The target is a DUF4936 domain-containing protein from Oxalobacteraceae.

Target sequence: MDLYIYYRVRAQHANTLLGKLRALQLVLQAQHGVRPGLKRRPIEKDGLQTWMEIYEHLAPEAADHFLQALASAGAAAGIDTLIDGERHVERFEDVAVCA

Starting nanobody (both chains are numbered sequentially, without an antibody scheme): EVQLVESGGGLVQPGGSLRLSCAASGFTFDFFDIIHWVRRAPGKGEELVARIRLFSGNTYYADSVKGRFTISADISKNTAYLQMNSLRVEDTAVYYCARGLWVISGGVYRQYIDHWGQGTLVTVSS

A model of the two together, with the target as the first chain:
């Protein structure tokens, strides 16, 4: 199972948020065995960027626990004030899940 | 004031079709929104009929409606739709549109619906 976490970031906060997220993702990778990613749409509109955190290789039963750990770590790192609005979550399953 | 307004309900014979609309007023749909269609039949609880994630276009359908109903959205018109084909008597219900959010905020992961429409009645009868 893969998690996609997407939101908007004001350009003025982007560099600070990037540093915090990379540090946070290294910790979560070590603790949970996920493969983290971070991407941004190449086009910025009205000073807002769309960012996407990616967390791959989760067991389906571990997703809720990981999401809570991600939420707690983000709050502790102070990233909520750097993000415009809320972080939106979408879950993706592997195509060949059913046998 | 934020409102969701459903329309397109009515009386239809079994095997017929209806298209429900859900228009947002007082806000605009964003790519991050999740739009639900929920129905309540007489004497029954709520049933999630269909859901669409506007960012990805990913959809969910209840087994009872798969292959017969199609959810869609047009963000430029601020409207979501439910196309209902091959209607059956058991599809008789009040249909509600709802906006949901699956978010991380304030150190917590939450799944909730923050806005409901007032509902539109669909009656399938001979």

Binding has not been measured, and every structure and outcome here is a computed prediction.

What happens when the binder takes Phe32 to Ile in CDR1 and Ser56 to Asp in CDR2?

Result: Predicted affinity is far lower than for the starting design, which remains the baseline. Phe32 lies against the target's Tyr6, Tyr7, Arg8 and His88, while Ser56 hydrogen bonds to target Glu90. The variant cannot be placed reliably. Losing the aromatic ring and setting a negative charge beside Glu90 could both contribute.

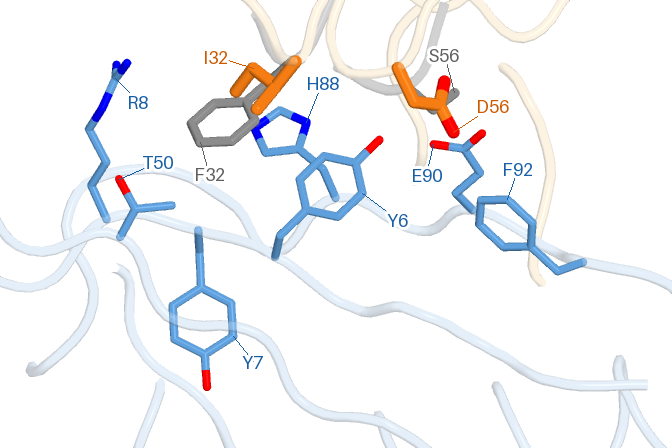
Phe32 to Ile and Ser56 to Asp, overlaid on the baseline pose, with old side chains gray, new ones orange and target residues, including Tyr6, His88 and Glu90, blue. These views use one predicted model apiece and draw its polar contacts as dashes; the text follows the consensus of the predictions, so the two can differ.

How does the binder respond to Arg53 to Tyr in CDR2?

Result: This variant outperforms the start in silico and becomes the baseline. Arg53 forms a salt bridge with target Glu90 and hydrogen bonds to target Tyr6 and the Val89 backbone. Tyrosine gives these up but still rests against Glu90, and binder Phe32 gains contact with target Thr50. A rigid ring may fit this strand surface better than a flexible, charged chain.

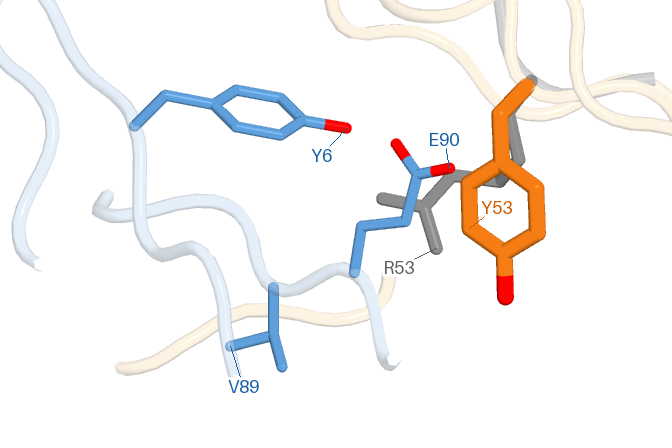
Arg53 to Tyr, with target Tyr6, Val89 and Glu90.

What is the effect of Phe32 to Tyr in the binder's CDR1?

Result: The substitution is predicted to be deleterious. The ring keeps its contacts with target Tyr6 and His88 but loses Tyr7, Arg8 and Thr50. Binder Phe31 picks up Tyr7 and Thr50 without making good the loss, suggesting that the site accommodates the added hydroxyl poorly.

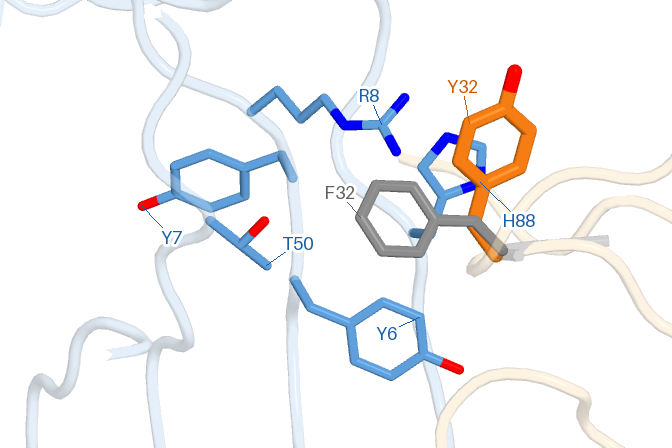
Phe32 to Tyr, with target Tyr6, Tyr7, Arg8, Thr50 and His88.

What about Val103 to Arg with Ile104 to Lys, both in the binder's CDR3?

Result: The pair is expected to reduce affinity sharply. In the baseline, Val103 touches target Glu86 and His88, and Ile104 nestles between the target's helix (Leu70, Ala71) and strand (Arg87, Val89). No dependable pose emerges for the variant. Burying a charge in that largely hydrophobic groove is probably costly, though neither substitution is tested alone.

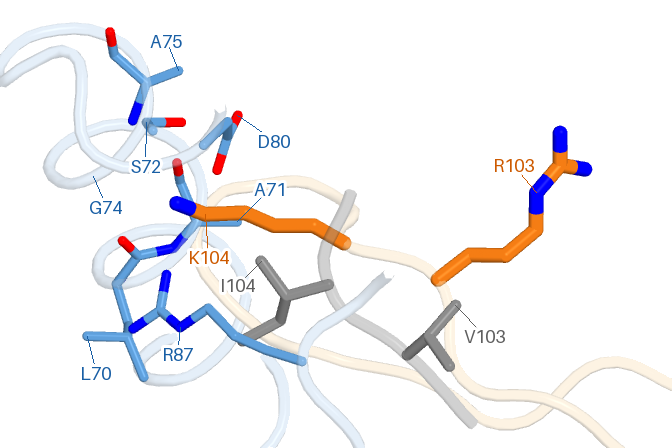
Val103 to Arg and Ile104 to Lys, overlaid on the baseline pose near target Leu70, Ala71 and Arg87.

How does the binder fare when Phe32 to Tyr is joined by Gly107 to Ala in CDR3?

Result: It underperforms the baseline in silico. Tyr32 again loses target Tyr7, Arg8 and Thr50. Ala107 preserves the backbone hydrogen bond to target Gln68, while binder Tyr109 loses its own and binder Ser105 gains a bond to target Glu86. The tyrosine at position 32 could account for the decline by itself.

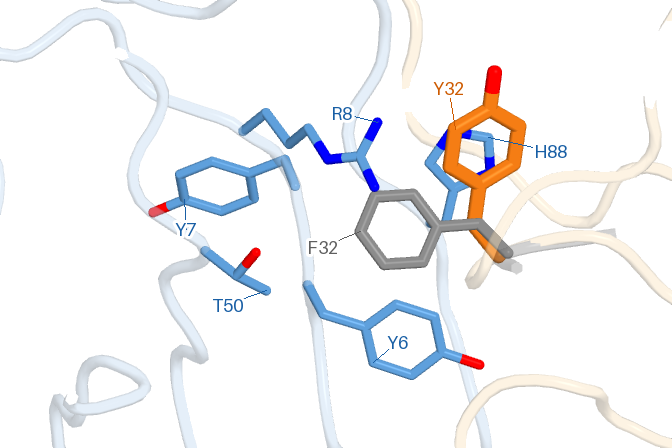
Phe32 to Tyr in the paired variant, beside target Tyr6, Tyr7, Arg8, Thr50 and His88.

What follows from Ser105 to Thr and Val108 to Ser in the binder's CDR3?

Result: The combination is predicted to be neutral and is not kept. Threonine leans on target Glu86 as serine does, and position 108 only grazes target Gln68 and Ala71 with either side chain. Such similar contacts fit the lack of change.

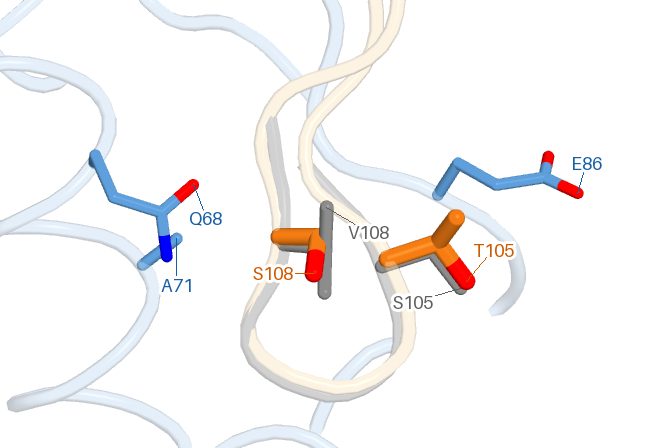
Ser105 to Thr and Val108 to Ser, with target Gln68, Ala71 and Glu86.

What if the binder's CDR3 carries Gly107 to Ala and Tyr112 to Trp?

Result: Predicted affinity is lower. Ala107 retains the backbone bond to target Gln68, but Trp112 lacks the tyrosine's faint contact with target Glu86, and binder Ser105 also comes away from that glutamate. Either the loss of glycine's flexibility or the bulkier ring might shift the loop.

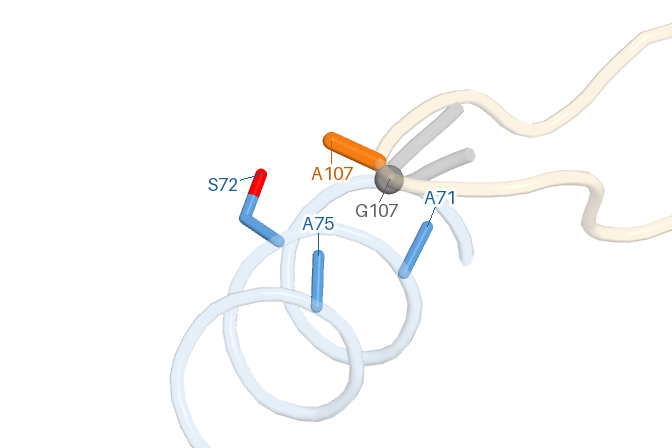
Gly107 to Ala, near target Ala71, Ser72 and Ala75.

How do Ile104 to Met and Gln111 to Tyr in CDR3 affect the binder?

Result: They are predicted to be strongly deleterious. Ile104 occupies the groove by target Leu70, Ala71 and Val89 and pairs its backbone with that of Arg87, whereas Gln111 merely brushes target Arg91. The variant's placement is too uncertain to assign contacts. Disturbed packing in the groove is plausible, but the new tyrosine may share the blame.

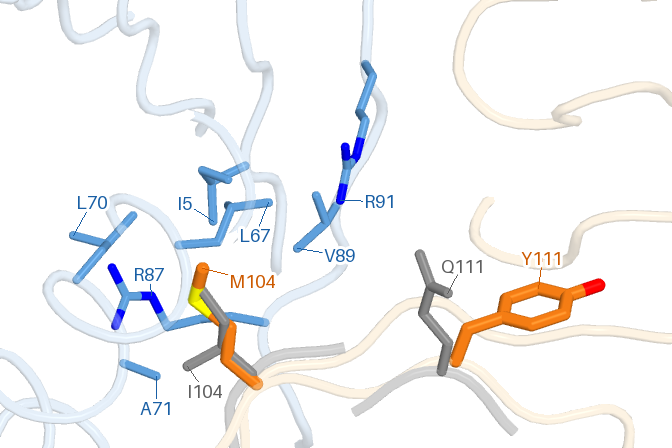
Ile104 to Met and Gln111 to Tyr, with target Leu70, Ala71, Arg87, Val89 and Arg91.

What does Tyr53 to Ala do in the binder's CDR2?

Result: Predicted affinity is much lower. Alanine still touches target Glu90, but binder Asn58 loses its hydrogen bond to that residue and binder Phe32 parts from target Thr50. This single substitution suggests that the large ring supports the contacts around it.

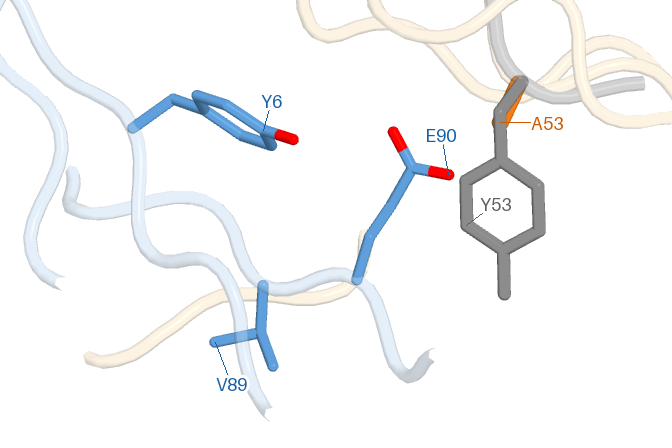
Tyr53 to Ala, with target Tyr6, Val89 and Glu90.

Where do Asp30 to Trp in CDR1 and Val108 to Asn in CDR3 leave the binder?

Result: The variant underperforms by a wide margin in silico, with no trustworthy binding arrangement. Asp30 forms a salt bridge with target Arg8 that tryptophan cannot reproduce, while Val108 hardly meets target Gln68 and Ala71. The lost charge pair is a likely cause, although the substitutions are not separated.

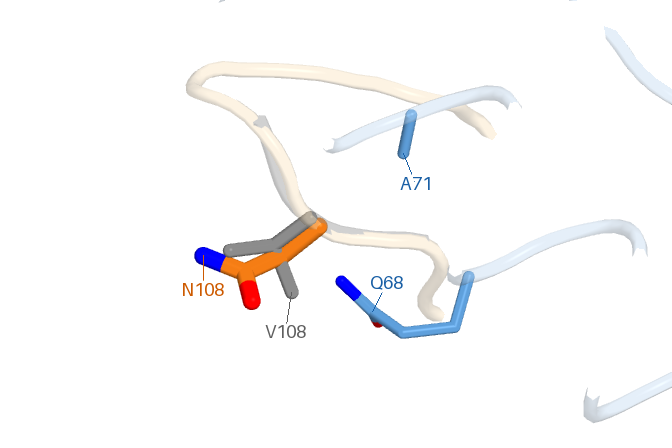
Val108 to Asn, beside target Gln68 and Ala71.

What comes of Leu101 to Gln and Trp102 to Asn in the binder's CDR3?

Result: Together they are expected to enhance affinity, and both join Tyr53 in the baseline. Position 101 remains at the fringe of target His88. Asn102 keeps the backbone pairing with target Val89, adds a hydrogen bond to that residue's backbone and fits against it. A small amide suits an exposed strand edge, which may explain the gain, though Gln101 could also contribute.

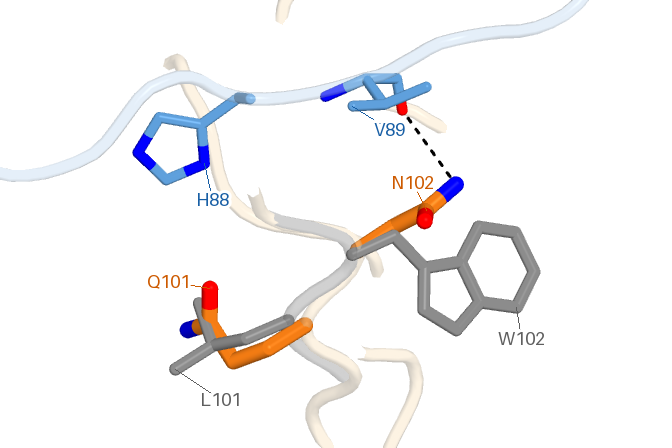
Leu101 to Gln and Trp102 to Asn, with target His88 and Val89.

How does a binder with Tyr53 to Gln in CDR2 and Gly107 to Glu in CDR3 compare?

Result: Its predicted affinity is lower than the new baseline's. Gln53 still meets target Glu90, Glu107 reaches target Ala75, and binder Ser105 gains a hydrogen bond to target Glu86. However, binder Asn102 loses its added bond to target Val89, and binder Tyr109 its backbone bond to target Gln68. These losses may outweigh the new contacts.

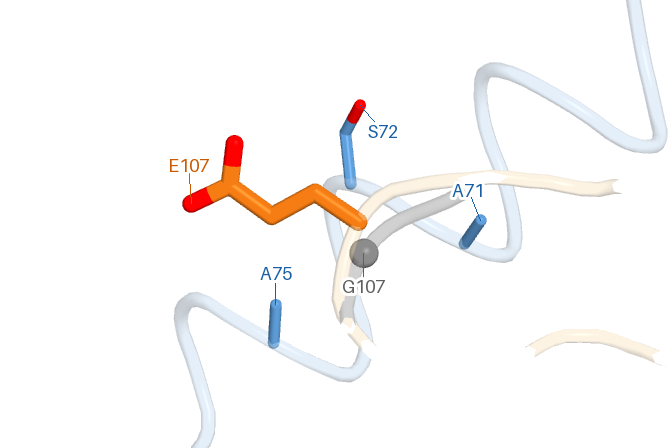
Gly107 to Glu, near target Ala71, Ser72 and Ala75.

What happens with Phe32 to Leu in the binder's CDR1 and Val103 to Asn in its CDR3?

Result: This pair is expected to reduce affinity greatly. Phe32 covers the target patch around Tyr6 and Thr50, Val103 lies against target Glu86, and both touch target His88. The variant has no reliable pose, so poorer nonpolar packing around His88 is only an inference.

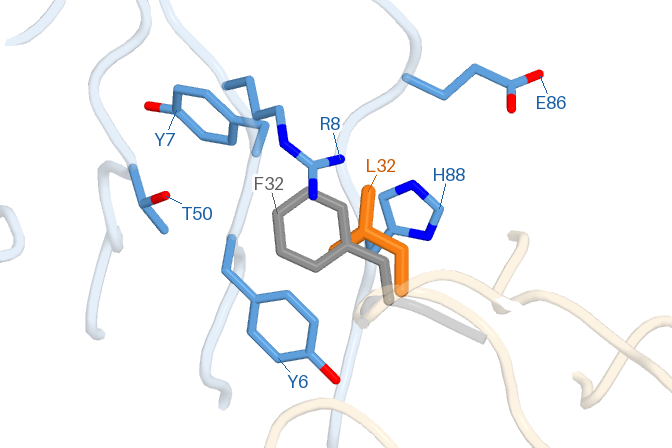
Phe32 to Leu, overlaid on the baseline pose near target Tyr6, Arg8, Thr50 and His88.

What is the outcome of Tyr109 to His in the binder's CDR3?

Result: Predicted affinity is essentially unchanged, and the baseline stands. Histidine keeps the contact with target Leu67 but gives up packing against Val89 and hydrogen bonds to Gln68 and Arg91. Binder Ser56 gains contact with target Phe92. The tyrosine's additional interactions appear dispensable or compensated.

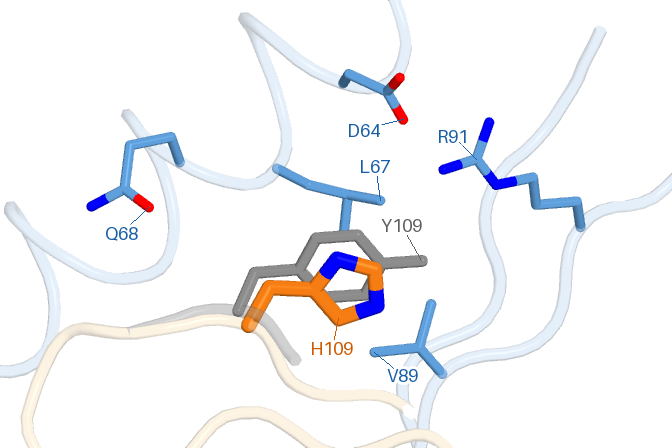
Tyr109 to His, with target Leu67, Gln68, Val89 and Arg91.

What if the binder's CDR2 takes both Tyr53 to His and Ser56 to Thr?

Result: The variant is predicted to be highly deleterious. Both positions still touch target Glu90, and Thr56 keeps the hydrogen bond. Elsewhere, binder Phe32 loses target Thr50, and binder Asn102 loses its added bond to target Val89. A smaller ring may brace the interface less well, but the contacts do not fully explain so large a drop.

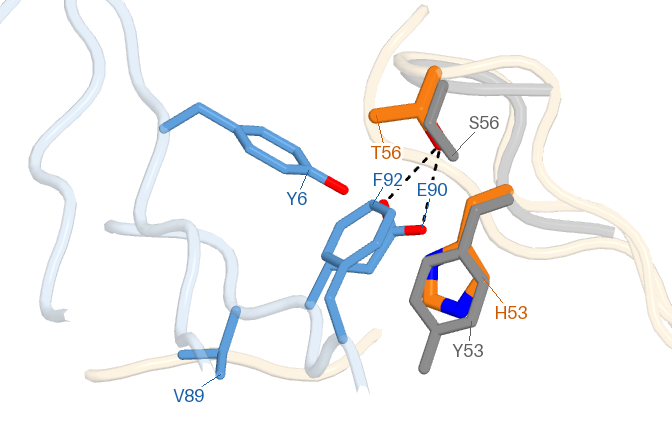
Tyr53 to His and Ser56 to Thr, with target Tyr6, Val89, Glu90 and Phe92.

How does the binder respond to Ile104 to Leu in CDR3?

Result: The substitution is predicted to be neutral, so isoleucine stays. Leucine keeps the groove contacts and the backbone pairing with target Arg87, and adds packing against target Ile5, Leu67 and Arg87. Binder Phe32 and Ser105 also gain hydrogen bonds. Isoleucine may already fill the groove adequately, leaving little benefit from further contacts.

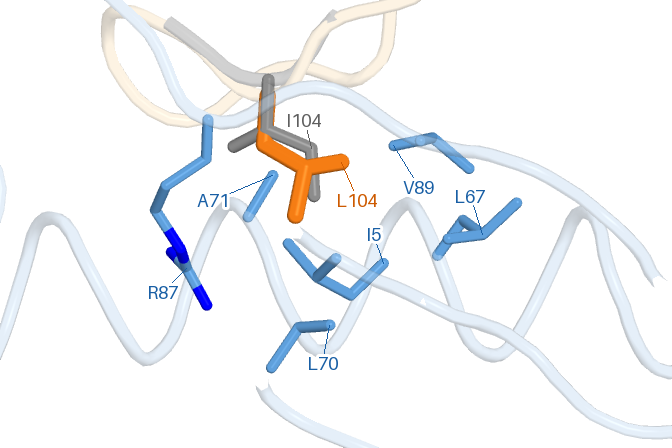
Ile104 to Leu, with target Ile5, Leu67, Leu70, Ala71, Arg87 and Val89.

What about Asp30 to Leu in the binder's CDR1 with Tyr53 to Phe in its CDR2?

Result: The pair underperforms the baseline in silico. Leu30 forfeits the salt bridge to target Arg8 and finds no lasting partner. Phe53 stays against target Glu90, but binder Asn102 and Tyr109 lose hydrogen bonds to target Val89 and Gln68, respectively. The missing charge, the missing hydroxyl or both could be responsible.

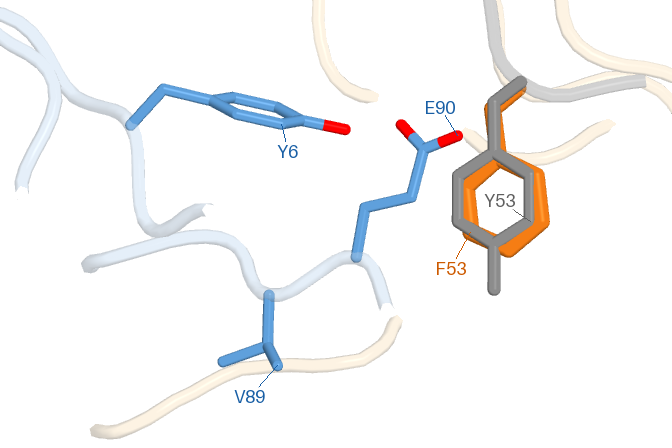
Tyr53 to Phe, with target Tyr6, Val89 and Glu90.

What does Gly106 to Arg do in the binder's CDR3?

Result: It performs on a par with the baseline in silico and is not adopted. Glycine only skims target Asp80, and arginine makes just glancing contact with target Ala75 and Asp80. No steady salt bridge forms, perhaps because the side chain stays mostly in solvent.

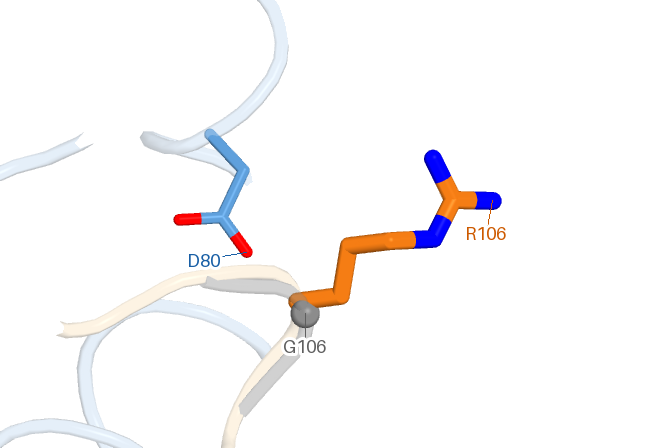
Gly106 to Arg, beside target Asp80.

How does the binder fare with Phe31 to Glu in CDR1 and Tyr109 to His in CDR3?

Result: Predicted affinity is higher, and both substitutions enter the baseline. Phe31 has no persistent contact, whereas Glu31 forms salt bridges with target Arg8 and Arg41. His109 again retains only target Leu67. Since Tyr109 to His alone is neutral on the same background, the gain most likely comes from the glutamate's charge pairing.

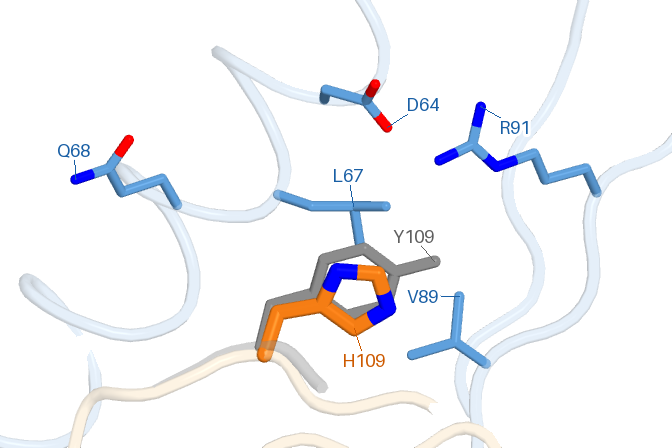
Tyr109 to His in the paired variant, with target Asp64, Leu67, Gln68, Val89 and Arg91.

This variant is the best overall and far outperforms the start in silico, with a confidently modelled interface. It carries Phe31 to Glu, Arg53 to Tyr, Leu101 to Gln, Trp102 to Asn and Tyr109 to His.

Final sequence: EVQLVESGGGLVQPGGSLRLSCAASGFTFDEFDIIHWVRRAPGKGEELVARIYLFSGNTYYADSVKGRFTISADISKNTAYLQMNSLRVEDTAVYYCARGQNVISGGVHRQYIDHWGQGTLVTVSS

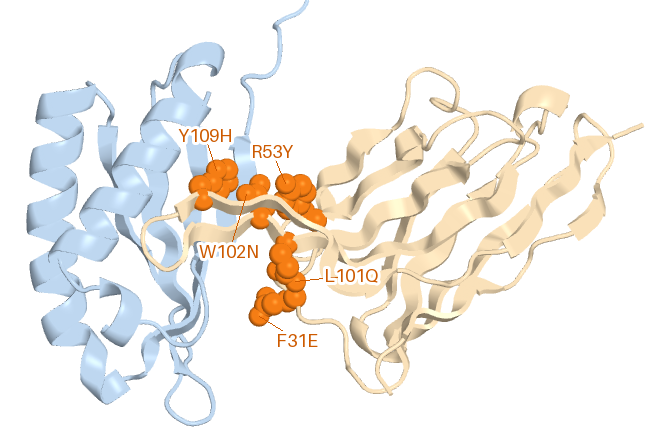
The whole final complex, with the target pale blue, the binder pale orange and side chains that differ from the start as orange spheres.

What does this target want from a binder?

In CDR1, the predictions favor acidic residues at positions 30 and 31, facing the target's basic patch of Arg8 and Arg41, and phenylalanine at 32 against target Tyr6 and His88. In CDR2, they favor tyrosine at 53 over target Glu90, with the small polar Ser56 and Asn58 hydrogen bonding to the same glutamate. In CDR3, they favor backbone pairing along the target strand at Arg87 and Val89, with Gln101 and Asn102 together, valine at 103, and isoleucine or leucine at 104 in the hydrophobic groove. Binder positions 105, 106, 108 and 109 tolerate at least some change.

The clearest things to avoid in the binder are a hydroxyl on the ring at 32 and a very small side chain at 53. Variants that remove Asp30, put aliphatic residues at 32, place positive charges at 103 and 104, use methionine at 104 or replace Gly107 also have lower predicted affinity, though that evidence comes only from paired substitutions.